The binder covered a surface of the Crinkler effector protein N-terminal domain-containing protein from Rhizophagus irregularis that comprised a helix, the acidic loop following it and a stretch near the C terminus. The binder was an antibody Fv, with a heavy chain (HC) and a light chain (LC). All structures and binding outcomes here were predicted by computation rather than measured.

Target sequence: MPPKKAPIYCLVNGDPENSVFGIKYDKNTTVDELKEIIYTKKKNAFADIDYPDLTLYKVNINLNTDNPQRTALTTPNATIVGDFGGQVLRPMDNIEEKFPTPANGHIHVIVDVPAVPATIGK

Starting design: VH: DVKLVESGGGLVKLGGSLKLSCAASGFTISSKRISWVRQTPEKRLELVAVILDRNGDSYYPDTVKGRFTISRDNAQNTLYLQMSSLKSEDTALYYCARRYIKNYQLKAYWGQGTTLTVSS VL: DVVMTQTPLSLPVSLGDQASISCRSSQSLLNSRGQNNLHWYLQKPGQSPKLLIYKASNRASGVPDRFSGSGSGTDFTLKISRVEAEDLGVYFCSQSFQLPYTFGGGTKLEIK

In silico complex, binder last:
Amino acid sequence: MPPKKAPIYCLVNGDPENSVFGIKYDKNTTVDELKEIIYTKKKNAFADIDYPDLTLYKVNINLNTDNPQRTALTTPNATIVGDFGGQVLRPMDNIEEKFPTPANGHIHVIVDVPAVPATIGK
Amino acid sequence: DVKLVESGGGLVKLGGSLKLSCAASGFTISSKRISWVRQTPEKRLELVAVILDRNGDSYYPDTVKGRFTISRDNAQNTLYLQMSSLKSEDTALYYCARRYIKNYQLKAYWGQGTTLTVSS
Amino acid sequence: DVVMTQTPLSLPVSLGDQASISCRSSQSLLNSRGQNNLHWYLQKPGQSPKLLIYKASNRASGVPDRFSGSGSGTDFTLKISRVEAEDLGVYFCSQSFQLPYTFGGGTKLEIK
């Protein structure tokens, strides 16, 4: 069997850094298929969500160093585009083409989910 | 308008089998998370199955695992619960139910339910 | 499994009274995004459950503002500020934090 490519490392937006998880893929894997794999792997996180309603963002967050993007993972109200430089992935996009050389020790995908408004505390 | 209508309940002997249906309208069931929930004669609510995604990945609590199978027919827009090796504790009113976020609100829909009675 | 403990089992009230129902979970229902995965349903006689309160404190569409939910983590409360006859039925709390989704044992609200 040929050597497997490095996994794509994903984090659900708002989860702590230690909840990063890896997904294996092949040359034909699309973003839509990645959404379904993520959804099933993290099924408790998505109790109120259908898998097509996930939005995946391409990011490149280095966990090997202290840096502003890594610090933003614990910053309240950090935004995926503004603080992580996230770019929306389209369902038909090919994973291997979007991540030709995924760096080890990085987060490559942030998973965004529809939310209800936060209840403002008294 | 979202509707869920269960059918197929009835009287079945111990160890028997029965298939329940849940006809959906107002949305397509493909790729949606949908559950079967039962209400016992003591009025307790218990999850019995969830279909998670397009590929039919499913969850079953230990009480029914290996005896119940959730499935769907996308062409008929219908969810199923195949039950086998039925026990007296399976006697209940069976609902299909769906919960999802839309427009920053949680929506929840339950059908009217269909009754299974398991007799000796 | 997350055990949901609901008290009281029966709650007799007079019309116009306040009512308070407690729900406790065997583990925290608060997720990393700050949401409590706790919901309240009302099942009126002969009907299926209907959503009243979601994510601990949000009223579902069409639910009167006399219903309010509060609490976080493991302890949750549903309050009805002025009970009306249409509020009769069985109230259930439910968690969606992890599978299997589980329900409290119910609280029957009765007018007496």

Numbering runs sequentially along each chain, not by an antibody scheme. Binder residues are marked HC or LC, and unmarked residues belong to the target. At the start, CDR-H2 lay along the helix at E36 and T40, CDR-H1 and CDR-H3 met the loop around D48 and D50, and CDR-L3 sat by K43 and N44. Each variant was made from the parent, the best design up to that point, and compared with it.

## Variant 1: HC 32, 33 and 104

HC K32Y/R33K/Y104H was expected to be a much weaker binder, and the starting design remained the parent. HC Y32 still lay against D50, but without a complementary charge. HC K33 kept hydrogen bonds to Y39 and D50, while trading the arginine's bond to the K43 backbone and packing on A47 for backbone bonds at F46 and A47. HC H104 left P117 to bond with the A115 backbone. The new bonds apparently did not compensate, though no single mutation could be blamed.

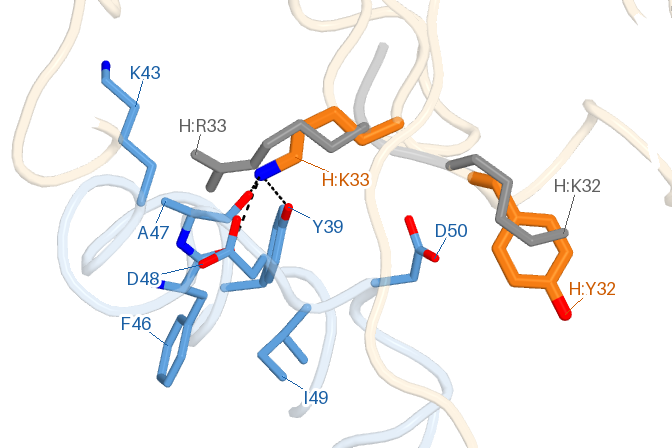
HC R33K and K32Y near Y39, K43, A47 and D50, with old side chains gray, new ones orange and target residues blue. Dashes in these pictures mark polar contacts in a single prediction; only those that persist from model to model count as bonds in the text.

## Variant 2: HC 53 and 55

With HC D53N/N55R the modelled interface improved, and this became the parent. HC D53 had placed a negative charge close to E36. Asparagine removed it, kept the hydrogen bond to T40 and added packing against Y51. HC R55 retained the backbone bond to E36 and lay against it in place of the asparagine's other hydrogen bond, while HC R54 lost its E36 salt bridge. Both mutations made the loop more positive, which plausibly suited the acidic helix.

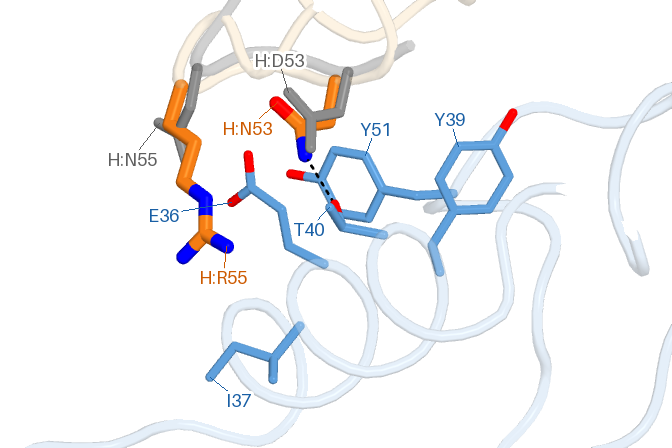
HC D53N and N55R beside E36, T40 and Y51.

## Variant 3: HC 54, LC 33 and 99

HC R54N with LC R33D/L99I gave a large predicted loss and was dropped. No reliable binding mode emerged, so only the old contacts could be read. HC R54 had hydrogen-bonded and packed with Y51, LC L99 had rested on K43, and LC R33 had only grazed the region around D15. Losing both arginines and adding an aspartate may have been costly against an acidic surface.

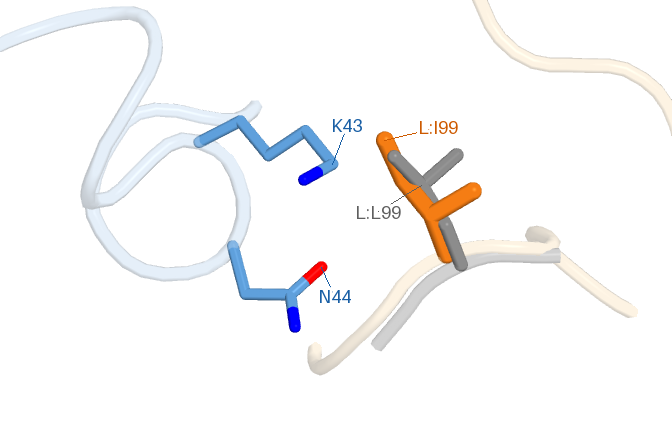
LC L99I near K43 and N44, with the variant overlaid on the parent's pose.

## Variant 4: HC 31 and 34, LC 97

HC S31T/I34M with LC F97I was expected to be a stronger binder, and all three mutations were carried forward. HC T31 sat against Y51 and P52 as serine had, with an extra methyl group that may have fitted those rings better. HC 34 made no consistent target contact, and LC 97 only brushed N44, before and after. Nearby, HC L52 gained packing on T40 and HC N53 a bond to the E36 backbone. The credit could not be divided.

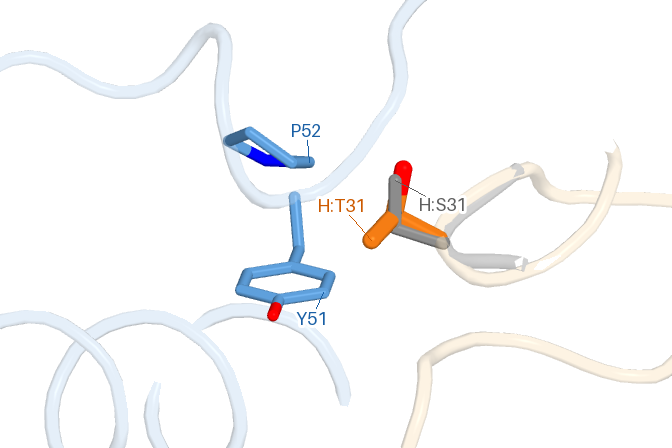
HC S31T beside Y51 and P52.

## Variant 5: LC 99

LC L99Y brought a predicted gain and became the parent. Like leucine, tyrosine packed against K43 and hydrogen-bonded to N44 through its backbone. Its neighbours rearranged: HC Y59 replaced HC L52 against K43, and HC R33 exchanged bonds to Y39 and the K43 backbone for one to the A47 backbone. Aromatic rings can cover a lysine's aliphatic stem and interact favorably with its charge, a possible reason for the gain.

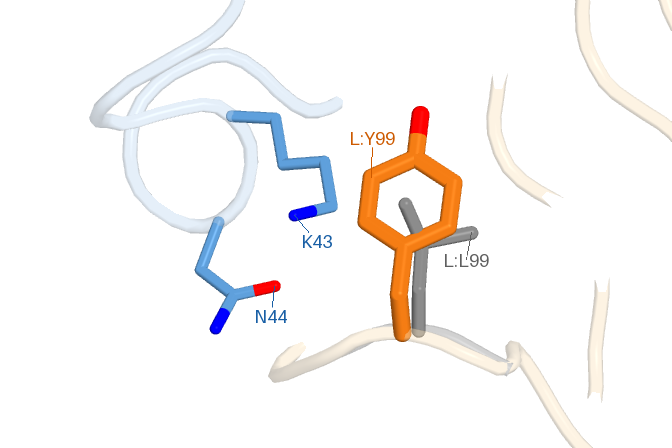
LC L99Y beside K43 and N44.

## Variant 6: HC 31, 33 and 106

For HC T31G/R33E/L106I the modelled interface deteriorated sharply, so the parent stayed. Glycine, having no side chain, largely gave up the contact with Y51 and P52. HC E33 bonded to Y39 but lost the arginine's hold on A47, and brought negative charge toward D48 and D50. HC I106 still packed against D48, making the other two mutations the likelier causes.

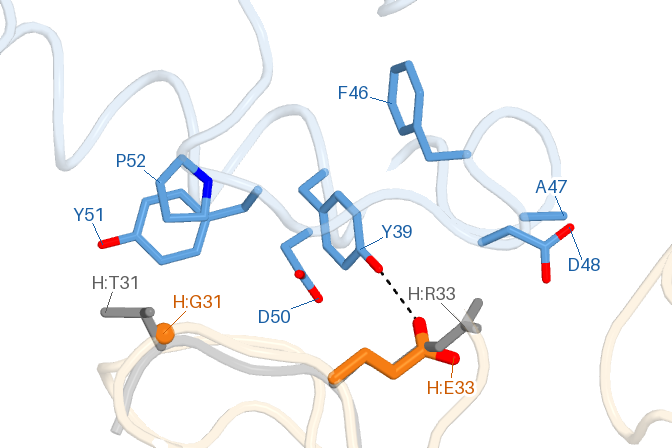
HC R33E and T31G near Y39, A47, D48, D50, Y51 and P52.

## Variant 7: HC 33, 59 and 106

HC R33H/Y59P/L106I was expected to bind far more weakly and was discarded. The complex could not be modelled with confidence. Histidine lacks the reach and dependable charge of the arginine that had held A47, and proline removed the aromatic ring from K43 and may have distorted the backbone. HC 106 had lain against D48. The effects were inseparable, although every variant replacing HC R33 had fared badly.

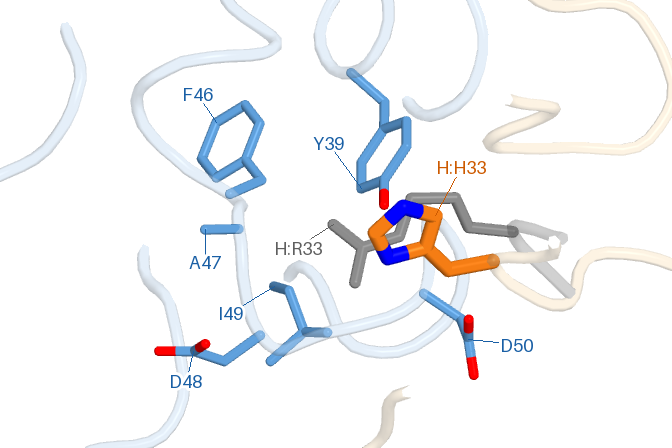
HC R33H near Y39, A47, D48 and D50, with the variant overlaid on the parent's pose.

## Variant 8: LC 33

LC R33Y produced a large predicted loss and was not kept. In the parent, this arginine hydrogen-bonded to the N13 backbone. The variant docked differently, with tyrosine against I23, K24 and I37 and bonded to the K24 backbone. Those contacts belonged to another pose and were not additions to the old interface. The arginine's charge or reach may have helped orient the binder, though its modest contact hardly explained so large an effect.

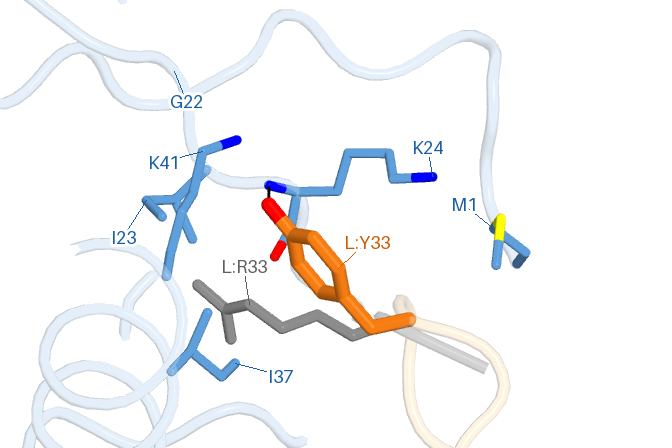
LC R33Y near I23, K24 and I37, with the parent overlaid on the new pose.

## Variant 9: HC 55 and 59

The modelled interface deteriorated greatly with HC R55H/Y59W, leaving the parent in place. By now HC R55 formed a salt bridge with E33. Histidine still packed and hydrogen-bonded with E36 but lost that bridge. HC W59 stayed on K43, while HC L52, N53 and R54 lost contacts with T40, E36 and Y51, respectively. Either the missing charge or the bulkier ring could have loosened CDR-H2.

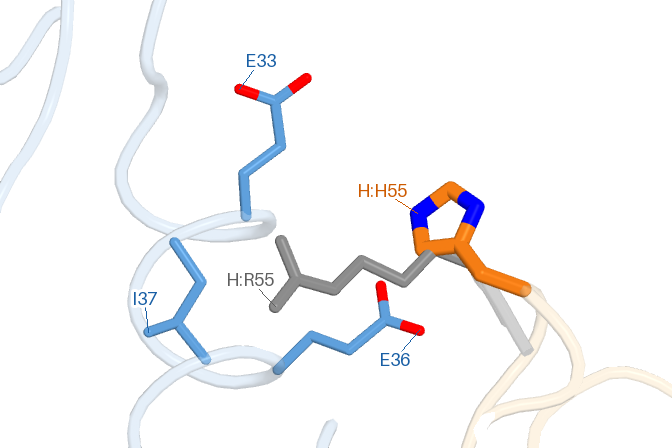
HC R55H beside E33, E36 and I37.

## Variant 10: HC 31, 98 and 106

HC T31R/R98K/L106F was expected to be a weaker binder and was set aside. HC R31 added a salt bridge with D32 while staying against Y51 and P52, HC K98 preserved the bridge to D50, and HC F106 still met D48. Elsewhere, HC R55 gained a bridge to E36, but HC R33 lost packing on A47, and HC N53 and R54 lost bonds to E36 and Y51. Extra charge pairs apparently did not offset the disturbed fit.

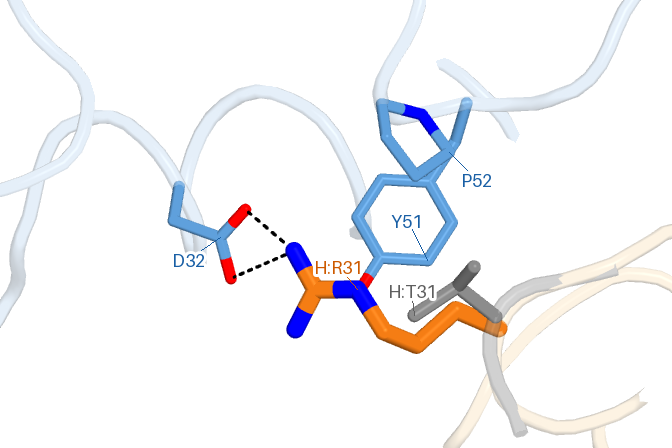
HC T31R beside D32, Y51 and P52.

## Variant 11: HC 104, LC 97 and 99

HC Y104F with LC I97M/Y99K led to a large predicted loss and was dropped. Its placement on the target was uncertain. HC Y104 had rested on P117, and LC I97 had scarcely reached N44. Lysine at LC 99 would have faced K43 with a like charge instead of a ring, a plausible but unproven cause.

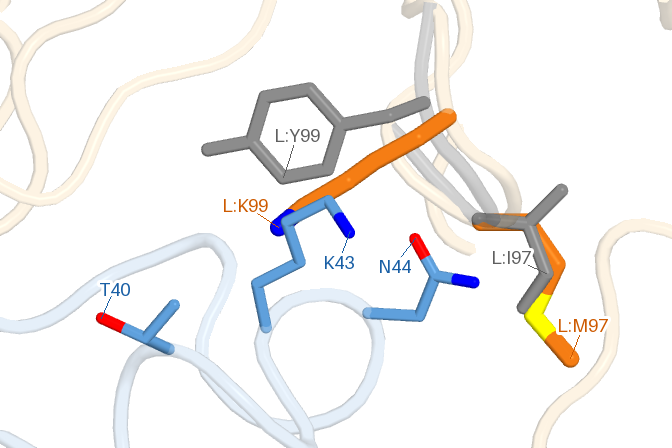
LC Y99K and I97M near T40, K43 and N44, with the variant overlaid on the parent's pose.

## Variant 12: LC 54

LC Y54I left the modelled interface about as good as before, and the parent was retained. This framework tyrosine had touched V116 in the starting design, but neither it nor isoleucine made lasting target contact now. The ring therefore seemed dispensable.

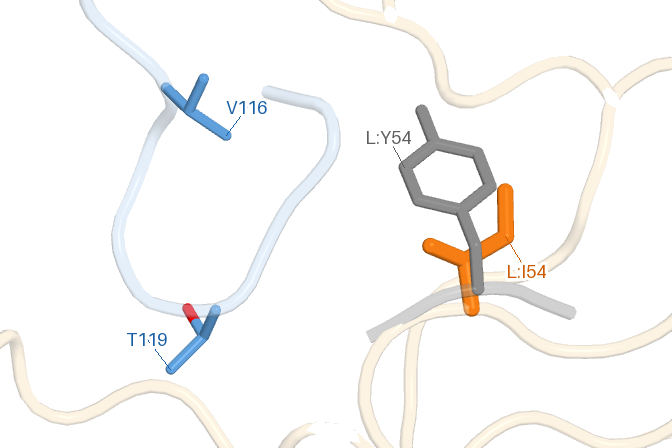
LC Y54I near V116 and T119.

## Variant 13: HC 59

HC Y59F was expected to bind about as well as the parent and was not adopted. Phenylalanine lay against K43 just as tyrosine had, suggesting that the hydroxyl contributed little.

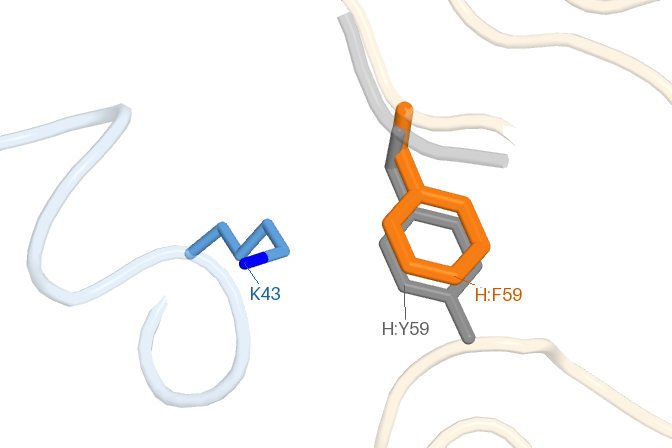
HC Y59F beside K43.

## Variant 14: HC 101 and 104

With HC I101R/Y104F the modelled interface deteriorated severely, and the parent stood. No dependable pose was found. HC I101 had shared a backbone hydrogen bond with D48 and nestled against D48 and V116. Arginine may have been too long and polar there, despite the nearby acid. However, HC Y104F, which removed the hydroxyl from the ring on P117, also occurred in variant 11 and could not be cleared.

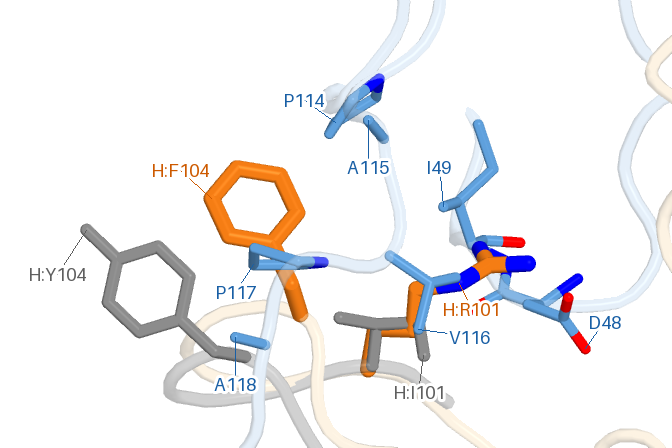
HC I101R and Y104F near D48, V116 and P117, with the variant overlaid on the parent's pose.

## Variant 15: LC 96 and 99

LC S96T/Y99L gave a predicted loss and was not kept. LC 96 remained marginal, with threonine grazing N44 as well as A47. LC L99 kept the K43 and N44 contacts, but the earlier arrangement returned: HC R33 bonded to Y39 and K43, and HC L52 replaced HC Y59 against K43. This mirrored variant 5 and supported tyrosine at LC 99, although the threonine may have contributed.

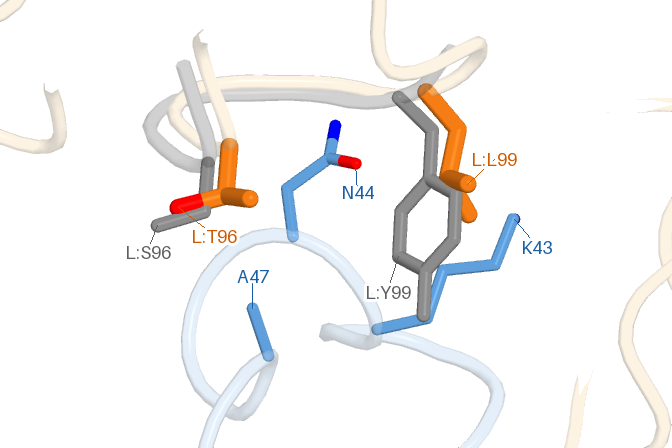
LC Y99L and S96T near K43, N44 and A47.

## What the target wants

The best design was variant 5, carrying HC S31T/I34M/D53N/N55R and LC F97I/L99Y. It had a confidently modelled interface and was expected to be a much stronger binder than the starting design.

Final design: VH: DVKLVESGGGLVKLGGSLKLSCAASGFTISTKRMSWVRQTPEKRLELVAVILNRRGDSYYPDTVKGRFTISRDNAQNTLYLQMSSLKSEDTALYYCARRYIKNYQLKAYWGQGTTLTVSS VL: DVVMTQTPLSLPVSLGDQASISCRSSQSLLNSRGQNNLHWYLQKPGQSPKLLIYKASNRASGVPDRFSGSGSGTDFTLKISRVEAEDLGVYFCSQSIQYPYTFGGGTKLEIK

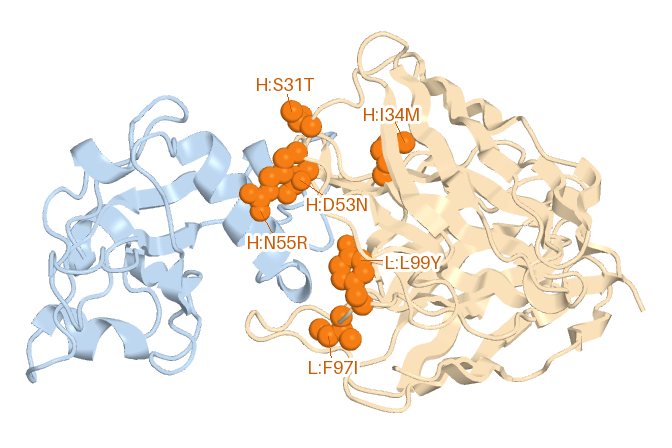
The final complex, with the target pale blue, the binder pale orange and side chains differing from the start as orange spheres.

The predictions favored positive charge around the acidic loop: HC R98 paired with D50, HC R99 and LC K55 paired with D48, and HC R33 held A47. Along the helix they favored neutral HC N53 near E36, with HC R54 on Y51 and HC R55 reaching E33. K43 suited aromatic neighbours, tyrosine at LC 99 and tyrosine or phenylalanine at HC 59. HC T31 on Y51 and P52, HC I101 on V116 and HC Y104 on P117 supplied further packing, though none was tested alone.

The predictions argued against acids near E36, D48 or D50, lysine facing K43, and replacing either HC R33 or LC R33. Much of this evidence came from combined mutations. Added positive charge was not enough by itself, and seemed to help only where the surrounding fit was preserved.